User: A cysteine sits at the end of a helix, just before an arginine-rich loop, in a site on the DUF222 domain-containing protein from a Pseudonocardiales bacterium.

The target sequence is: MIPEGLAEVAPGPELARALAGIELSLLSGYDCVEVLKAQYRQVNHERARLMATMVEAGLCGVGPADDELRRMAVPDEFSADEVRAALVLTRRAADAQFWLAHDLLTRLPAVHAAMDAGVLDEPRSQSGLLSCVRRRPAGCAGGCLRGRPG

The starting minibinder is: GGLGKVKVKVKMKAPSEDAAFFLFAFLMSQVAEGPDEDEEDMEEFFDDLEDQYKENAEYTEDGELIINMEVSEDDKKIIEKLAKFINEFYNPQ

Modelled complex:
């Protein structure tokens, strides 16, 4: 039996706790689908938080920093290297993940909030957002699509 | 109407026309299946987005993105859910 109101529990510690208490092999087919949807919301939430963490790590650089002088206002060419080293990724993968996360958070924060709330998944977001990576704000005004940056 | 399509009309706050266009492009990526197969299909998809925006959307002087188009029933549900969330995000309490 699943908790009443599972679909209404916001992602985060409460949803994680509720899901952890469920024995999947004992569920009806209907309840299993309800749990699947709830678990997917939690995954979407955690991915959004990971994206925010990647960007902060890239902006803060290595080691401790005092407040304002060590946190950059915008990323530089080395910001994705913090992600690469921490997660043991290839440079290409770290660049792609870091800059996608940065563009999402700075240019489409409502979409990031939707992922954080579990409403939106990343695979669909990623395919649609690849065209926004590295776009210049002025170059995109009013549907100015001149080709997708690489 | 048409081939199994229904009309959707949604309205949501957006902070600028640039943001409105990006939100439109994002929403279209959620209802279109072409971009998730191949990079070449993605380039063709985005080449058409300006025309789709001009035909199906507008950004008003009141700061609202209005989308009016025909989509499948499933896509309508996705668009309405996301539009409601986006609108609430830009109108916090």
């Amino acid at each position: 039996m699943i908790p009443e109101g599972l679909a209404e529990v916001a992602p985060g510690p409460e949803l994680a706790r509720a899901l952890a208490g469920i024995e999947l092999s004992l569920l009806s087919g209907y309840d299993c689908v309800e749990v699947l949807k709830a678990q997917y919301r939690q995954v979407n939430h955690e991915r959004a938080r990971l994206m925010a963490t990647m960007v902060e790590a890239g902006l803060c650089g290595v080691g401790p920093a005092d407040d304002e002088l060590r946190r950059m206002a915008v990323p530089d060419e080395f910001s994705a290297d913090e992600v690469r080293a921490a997660l043991v990724l290839t440079r290409r993968a770290a660049d792609a993940q870091f800059w996608l996360a940065h563009d999402l958070l700075t240019r489409l924060p409502a979409v990031h909030a939707a992922m954080d709330a579990g409403v939106l998944d990343e695979p669909r977001s990623q395919s649609g957002l690849l065209s926004c990576v590295r776009r210049r704000p002025a170059g995109c005004a009013g549907g100015c699509l001149r080709g997708r940056p690489g | 109407g048409g081939l199994g399509k229904v009309k959707v009309k949604v309205k949501m706050k957006a902070p600028s026309e640039d943001a409105a266009f990006f939100l439109f492009a994002f929403l279209m990526s959620q209802v279109a299946e072409g971009p998730d197969e191949d990079e070449e299909d993605m380039e063709e998809f985005f080449d058409d987005l300006e025309d789709q925006y001009k035909e199906n959307a507008e950004y008003t002087e009141d700061g609202e993105l209005i989308i009016n188009m025909e989509v499948s029933e499933d896509d309508k549900k996705i668009i309405e859910k996301l539009a409601k969330f986006i609108n609430e995000f830009y109108n916090p309490q």

How do they meet?

Reply: Every structure and outcome here comes from a prediction model, and none is measured. The binder's first helix lies along target residues including Leu108, Leu120 and Cys132. Its second reaches the target's Ser131, and its third covers an alanine-rich stretch between Pro109 and Val119. Each variant is compared with the parent sequence, meaning the best binder so far.

User: What does D18Q/G34P do?

Reply: It is predicted to be advantageous and becomes the parent sequence. In the first helix, Asp18 grazes the target's Gly142, while Gln18 grazes Cys144. Loop position 34 has no lasting contact either way. Proline may stiffen the loop, but the contacts don't explain the gain.

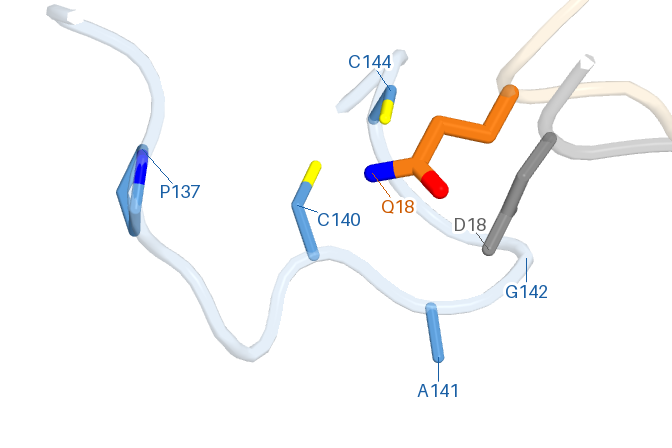
D18Q near target Pro137, Cys140, Ala141, Gly142 and Cys144, with the old side chain gray, the new one orange and target residues blue. The close-ups each come from a single predicted structure, whose polar contacts are dashed; a bond that most other predictions lack is treated as absent in the text.

User: And F89R?

Reply: This variant is far less likely to bind, by the model. Phe89, in the third helix, rests on the target's Pro109, Ala110 and Ala113, and with arginine the binder cannot be placed reliably. That nonpolar patch probably offers a charge no compensation for losing water.

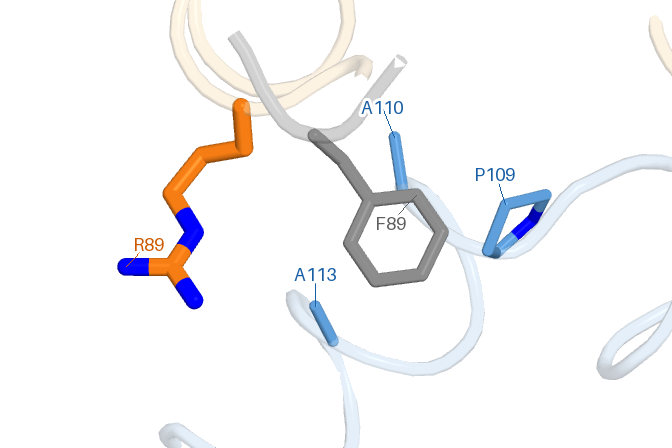
F89R beside target Pro109, Ala110 and Ala113.

User: What about E17Q?

Reply: It is predicted to be tolerated, with no real gain, and is not kept. The first helix's Glu17 leans on the target's Leu145, whereas Gln17 has no regular partner, so that contact seems dispensable.

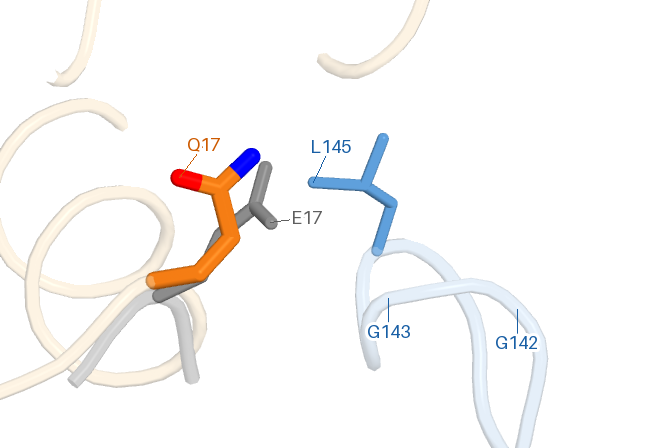
E17Q with target Gly142, Gly143 and Leu145.

User: How does K81D/L82A fare?

Reply: It is inferior by the score. In the third helix, Asp81 keeps only a trace of Lys81's contact with the target's Val119, while Ala82 still meets Leu120. The binder shifts, bringing Phe26 against target Pro123 and Glu43 into a salt bridge with target Arg135. Either the charge reversal or the lost bulk could be responsible.

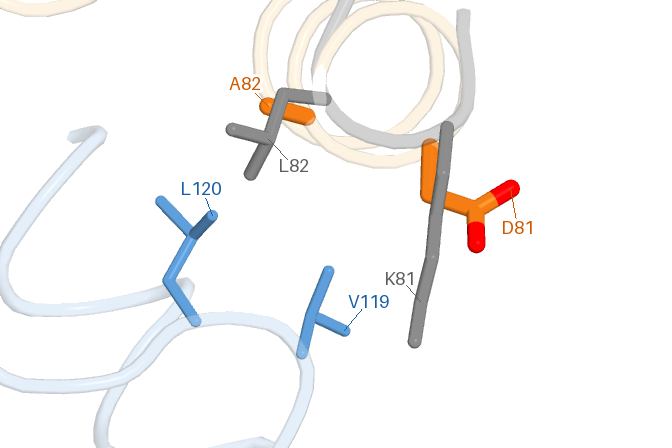
K81D/L82A next to target Val119 and Leu120.

User: What happens with F26Y/L82Q?

Reply: The pair is about level by the score, so the parent sequence stays. The first helix's Phe26 sits against target Val111 and Leu120. In a different binding arrangement, Tyr26 meets Leu120, Arg124 and Ser125 and hydrogen-bonds to the backbone of Asp121. Binder position 82 exchanges target Leu120 for a faint touch on Arg124. New polar contacts may offset lost nonpolar ones.

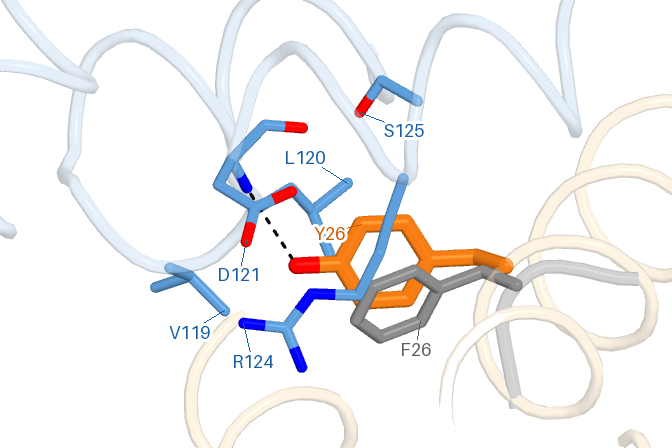
F26Y, superposed, with target Val119, Leu120, Asp121, Arg124 and Ser125.

User: And F85L/Y90W?

Reply: This is predicted to be severely damaging. In the parent sequence, the third helix's Phe85 spans target Ala113, Ala114, Ala117 and Val119, and its Tyr90 covers target Ala110. The variant has no dependable placement. Shrinking one side chain and enlarging the other may spoil a close fit, though their effects cannot be separated.

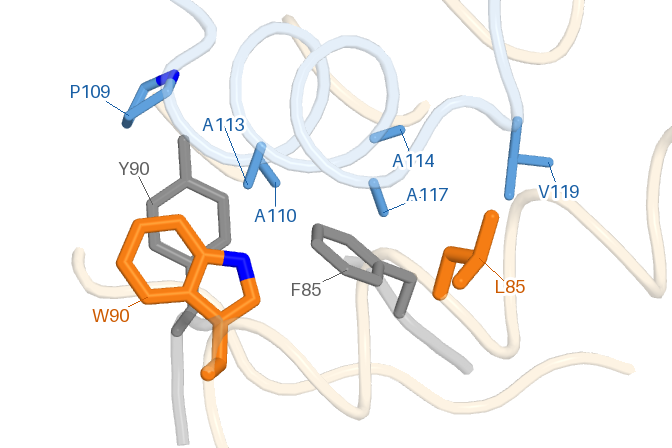
F85L/Y90W with target Pro109, Ala110, Ala113, Ala114, Ala117 and Val119.

User: What about F85Y alone?

Reply: By the model, it is less likely to bind. Tyr85 keeps the target's Ala117 and Val119 but loses Ala113 and Ala114, and the binder moves so that its Phe46 reaches target Leu130. The added hydroxyl probably suits this nonpolar surface poorly.

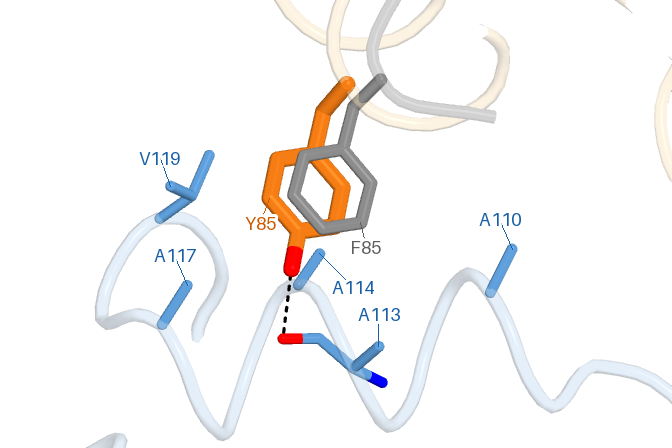
F85Y beside target Ala110, Ala113, Ala114, Ala117 and Val119.

User: What does F22N do?

Reply: It is superior by the score and is carried forward. In the first helix, Phe22 lies against target Arg107 and Leu108, while Asn22 meets Cys132. As the binder shifts, its Ala25 also reaches Cys132, its Phe26 takes up Leu108, and its Ser29 hydrogen-bonds to the target's Gly128 backbone. The binder's Lys81 loosens from target Val119. A smaller side chain may let the helix settle better.

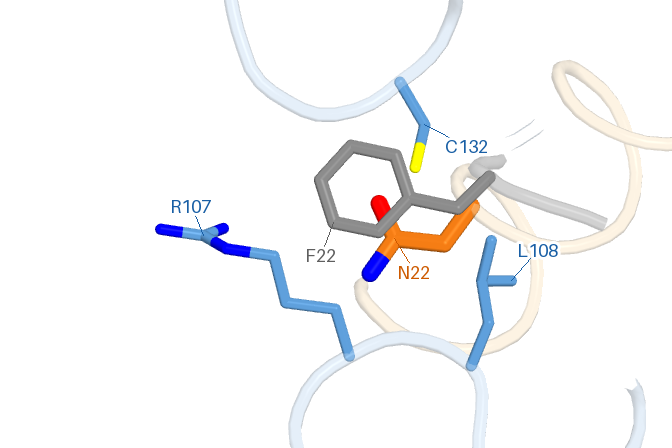
F22N, superposed, with target Arg107, Leu108 and Cys132.

User: How about E50R/K81R?

Reply: The pair is predicted to be damaging. The second helix's Glu50 has no stable contact, and Arg50 only skims target Gly142, Gly143 and Cys144. Arg81 firms up the contact with target Val119. The binder shifts, setting Leu23 on target Leu108 and Phe46 on target Cys132. However, its Asn22 and Ala25 leave that cysteine, and Ala25 also leaves target Ser131, which may outweigh the gains.

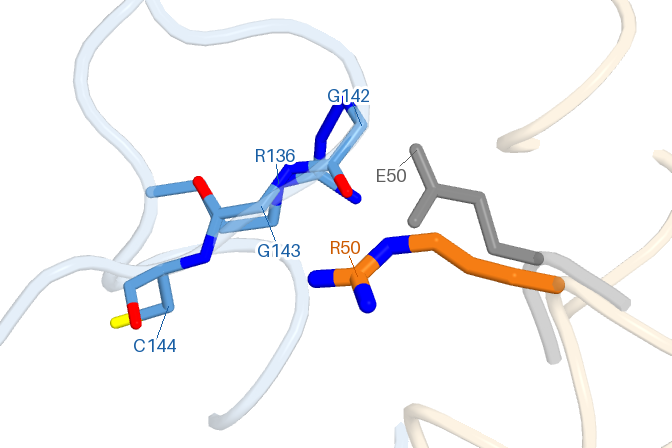
E50R, superposed, with target Arg136, Gly142, Gly143 and Cys144.

User: And S29G?

Reply: Binding is less likely, by the model. Ser29's hydrogen bond to the target's Gly128 backbone gives way to one between the binder's backbone and target Ser127. Losing the hydroxyl may matter, as may glycine's tendency to loosen a helix.

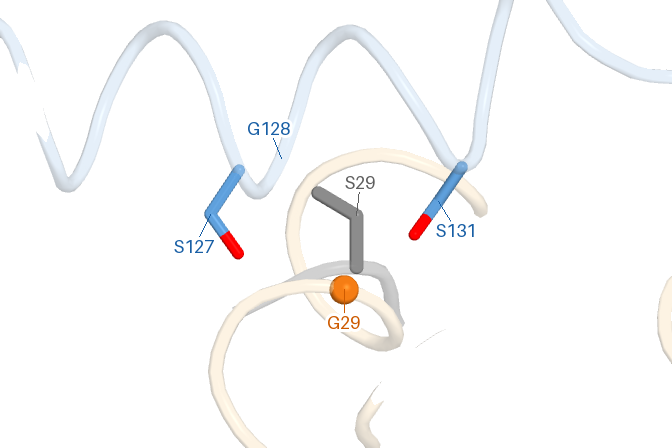
S29G, superposed, with target Ser127, Gly128 and Ser131.

User: What about D47E?

Reply: The substitution is predicted to be neutral and is not kept. Asp47, in the second helix, has no consistent partner, and the longer glutamate only brushes the target's Arg136 while carrying the same charge.

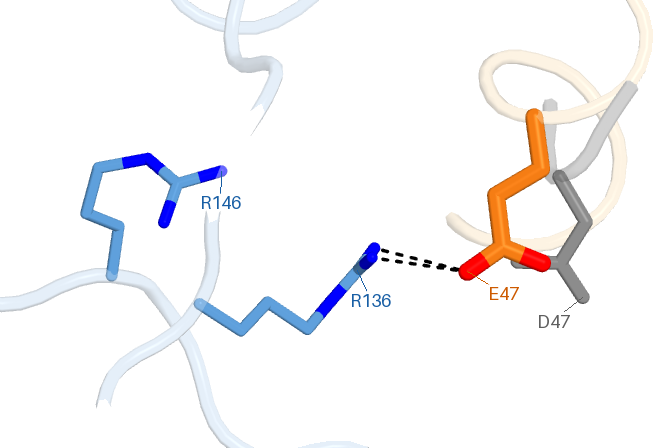
D47E near target Arg136 and Arg146.

User: How does Q30F/F89V fare?

Reply: It is far inferior by the score, with no trustworthy bound arrangement. Phenylalanine's side chain cannot replace the hydrogen bond from Gln30, in the first helix, to the target's Arg124 backbone. Valine offers less surface than Phe89 to target Pro109, Ala110 and Ala113. Either loss could be decisive.

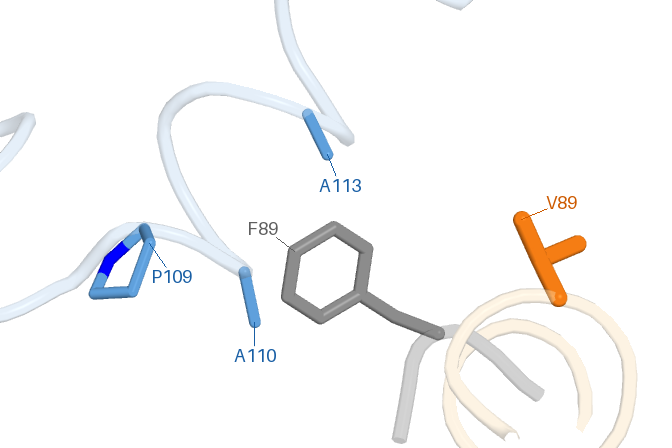
F89V, superposed, with target Pro109, Ala110 and Ala113.

User: And M42F/L49V?

Reply: This variant is about as likely to bind, by the model, so the parent sequence stands. In the second helix, Phe42 just reaches the target's Arg134, where Met42 has no lasting contact, while Val49 gives up Leu49's contact with target Ser131. Both changes may be minor, or they may cancel.

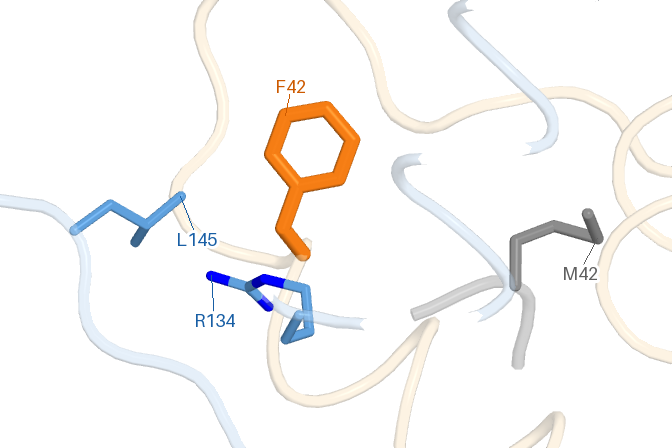
M42F, superposed, with target Arg134 and Leu145.

User: What happens with Q30E/F89T?

Reply: It is predicted to be very damaging, and the binder's position becomes uncertain. Glutamate lacks the amide with which Gln30 probably bonds to the target's Arg124 backbone, and threonine is small and polar for the patch beneath Phe89. Neither substitution can be blamed alone.

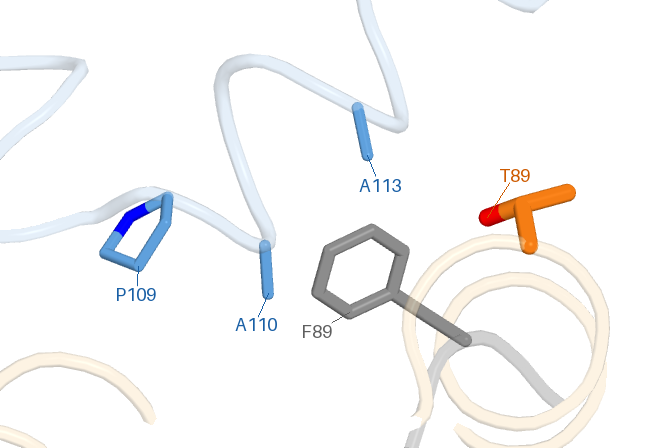
F89T beside target Pro109, Ala110 and Ala113.

User: What about L82A by itself?

Reply: By the model, it is far less likely to bind. Leu82 only skims target Val119 and Leu120, yet with alanine no reliable complex emerges. Such light contacts don't explain so large a loss. Bulk here may support the binder's own helices, which would fit glutamine being tolerated alongside F26Y.

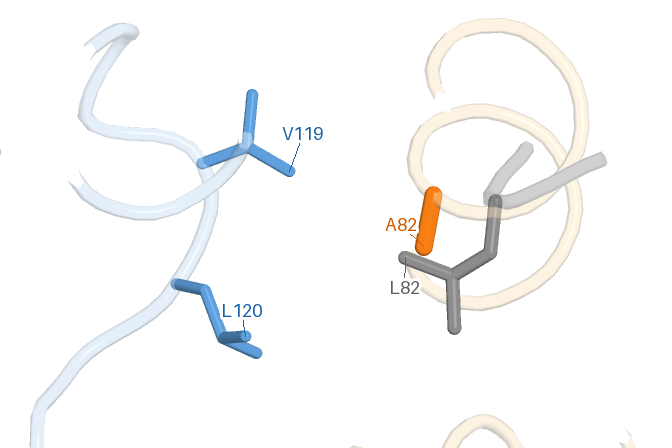
L82A next to target Val119 and Leu120.

User: What does M42Y/F45Y do?

Reply: It is predicted to be advantageous and becomes the parent sequence. Neither Met42 nor Phe45 engages the target consistently from the second helix. Tyr42 lies along target Arg134 and hydrogen-bonds to the backbone of Arg135, while Tyr45 both rests on and hydrogen-bonds to target Ser131. The binder's Ser29 and Pro34 also gain target Ser127, and its Phe46 gains target Val133. A ring bearing a hydroxyl seems to suit this polar region, though the credit belongs to the pair.

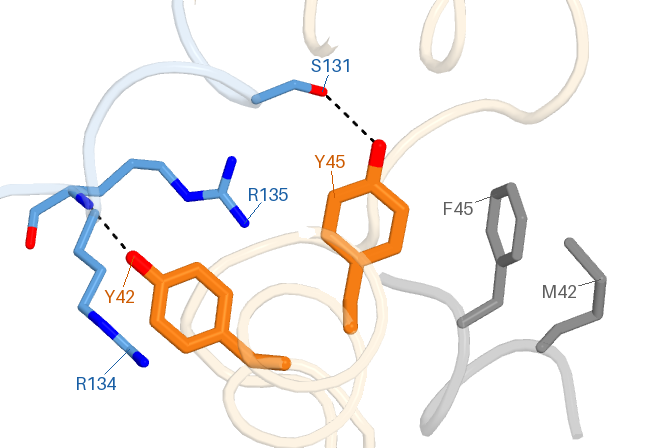
M42Y/F45Y, superposed, with target Ser131, Arg134 and Arg135.

User: And F21Y/F89L?

Reply: That variant is inferior by the score. Position 21, in the first helix, trades a glancing contact with target Arg148 for one with Cys132. Leu89 meets target Ala117 in place of Pro109, Ala110 and Ala113. The binder's Pro34, Tyr45 and Phe46 also lose their packing against target Ser127, Ser131 and Leu130, respectively. Losing the ring at 89 is a plausible cause, but it is not isolated.

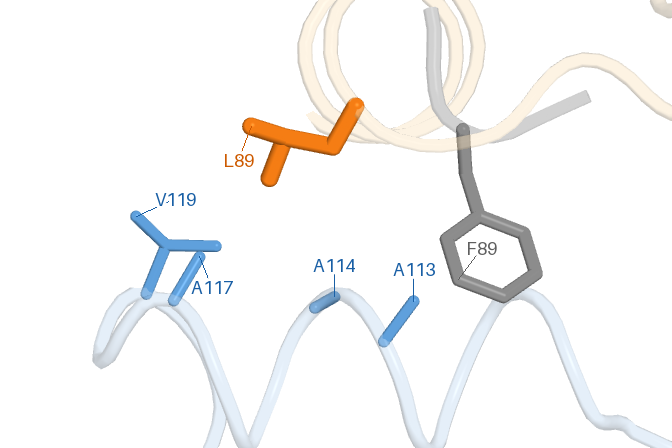
F89L, superposed, with target Ala113, Ala114, Ala117 and Val119.

User: Which design is best overall?

Reply: The one carrying D18Q/F22N/G34P/M42Y/F45Y is far superior to the start by the score, and its interface is predicted with confidence.

Its sequence is: GGLGKVKVKVKMKAPSEQAAFNLFAFLMSQVAEPPDEDEEDYEEYFDDLEDQYKENAEYTEDGELIINMEVSEDDKKIIEKLAKFINEFYNPQ

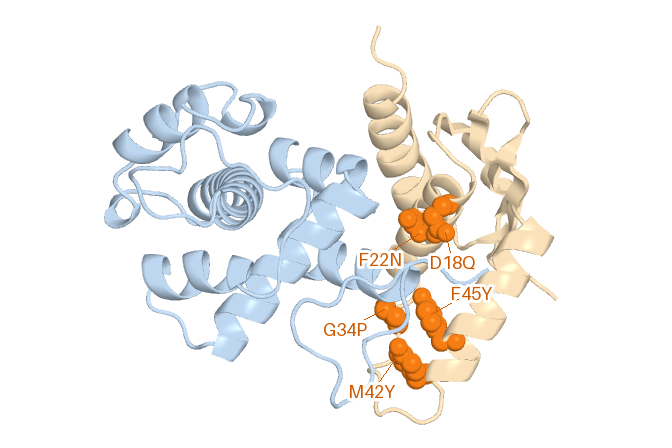
The whole final complex, with the target pale blue, the binder pale orange and side chains that differ from the start as orange spheres.

User: What does this target want from a binder?

Reply: The predictions favor phenylalanine at binder positions 85 and 89, over the target's nonpolar stretch from Pro109 to Val119, with Ile86 and Tyr90 covering target Ala110. In the first helix, they favor Phe26 against target Leu108, Val111 and Leu120, with polar Asn22, Ser29 and Gln30 bonding to the backbone of target Arg107, Gly128 and Arg124, respectively. In the second helix, they favor tyrosines at 42 and 45 beside Phe46, facing the target from Leu130 to Arg135, where the binder's Glu43 and Asp47 form salt bridges with target Arg134.

They disfavor arginine at 89, tyrosine at 85, alanine at 82 and glycine at 29. Every variant that replaces Phe89, alone or in a pair, is predicted to be less likely to bind, so that ring is best kept.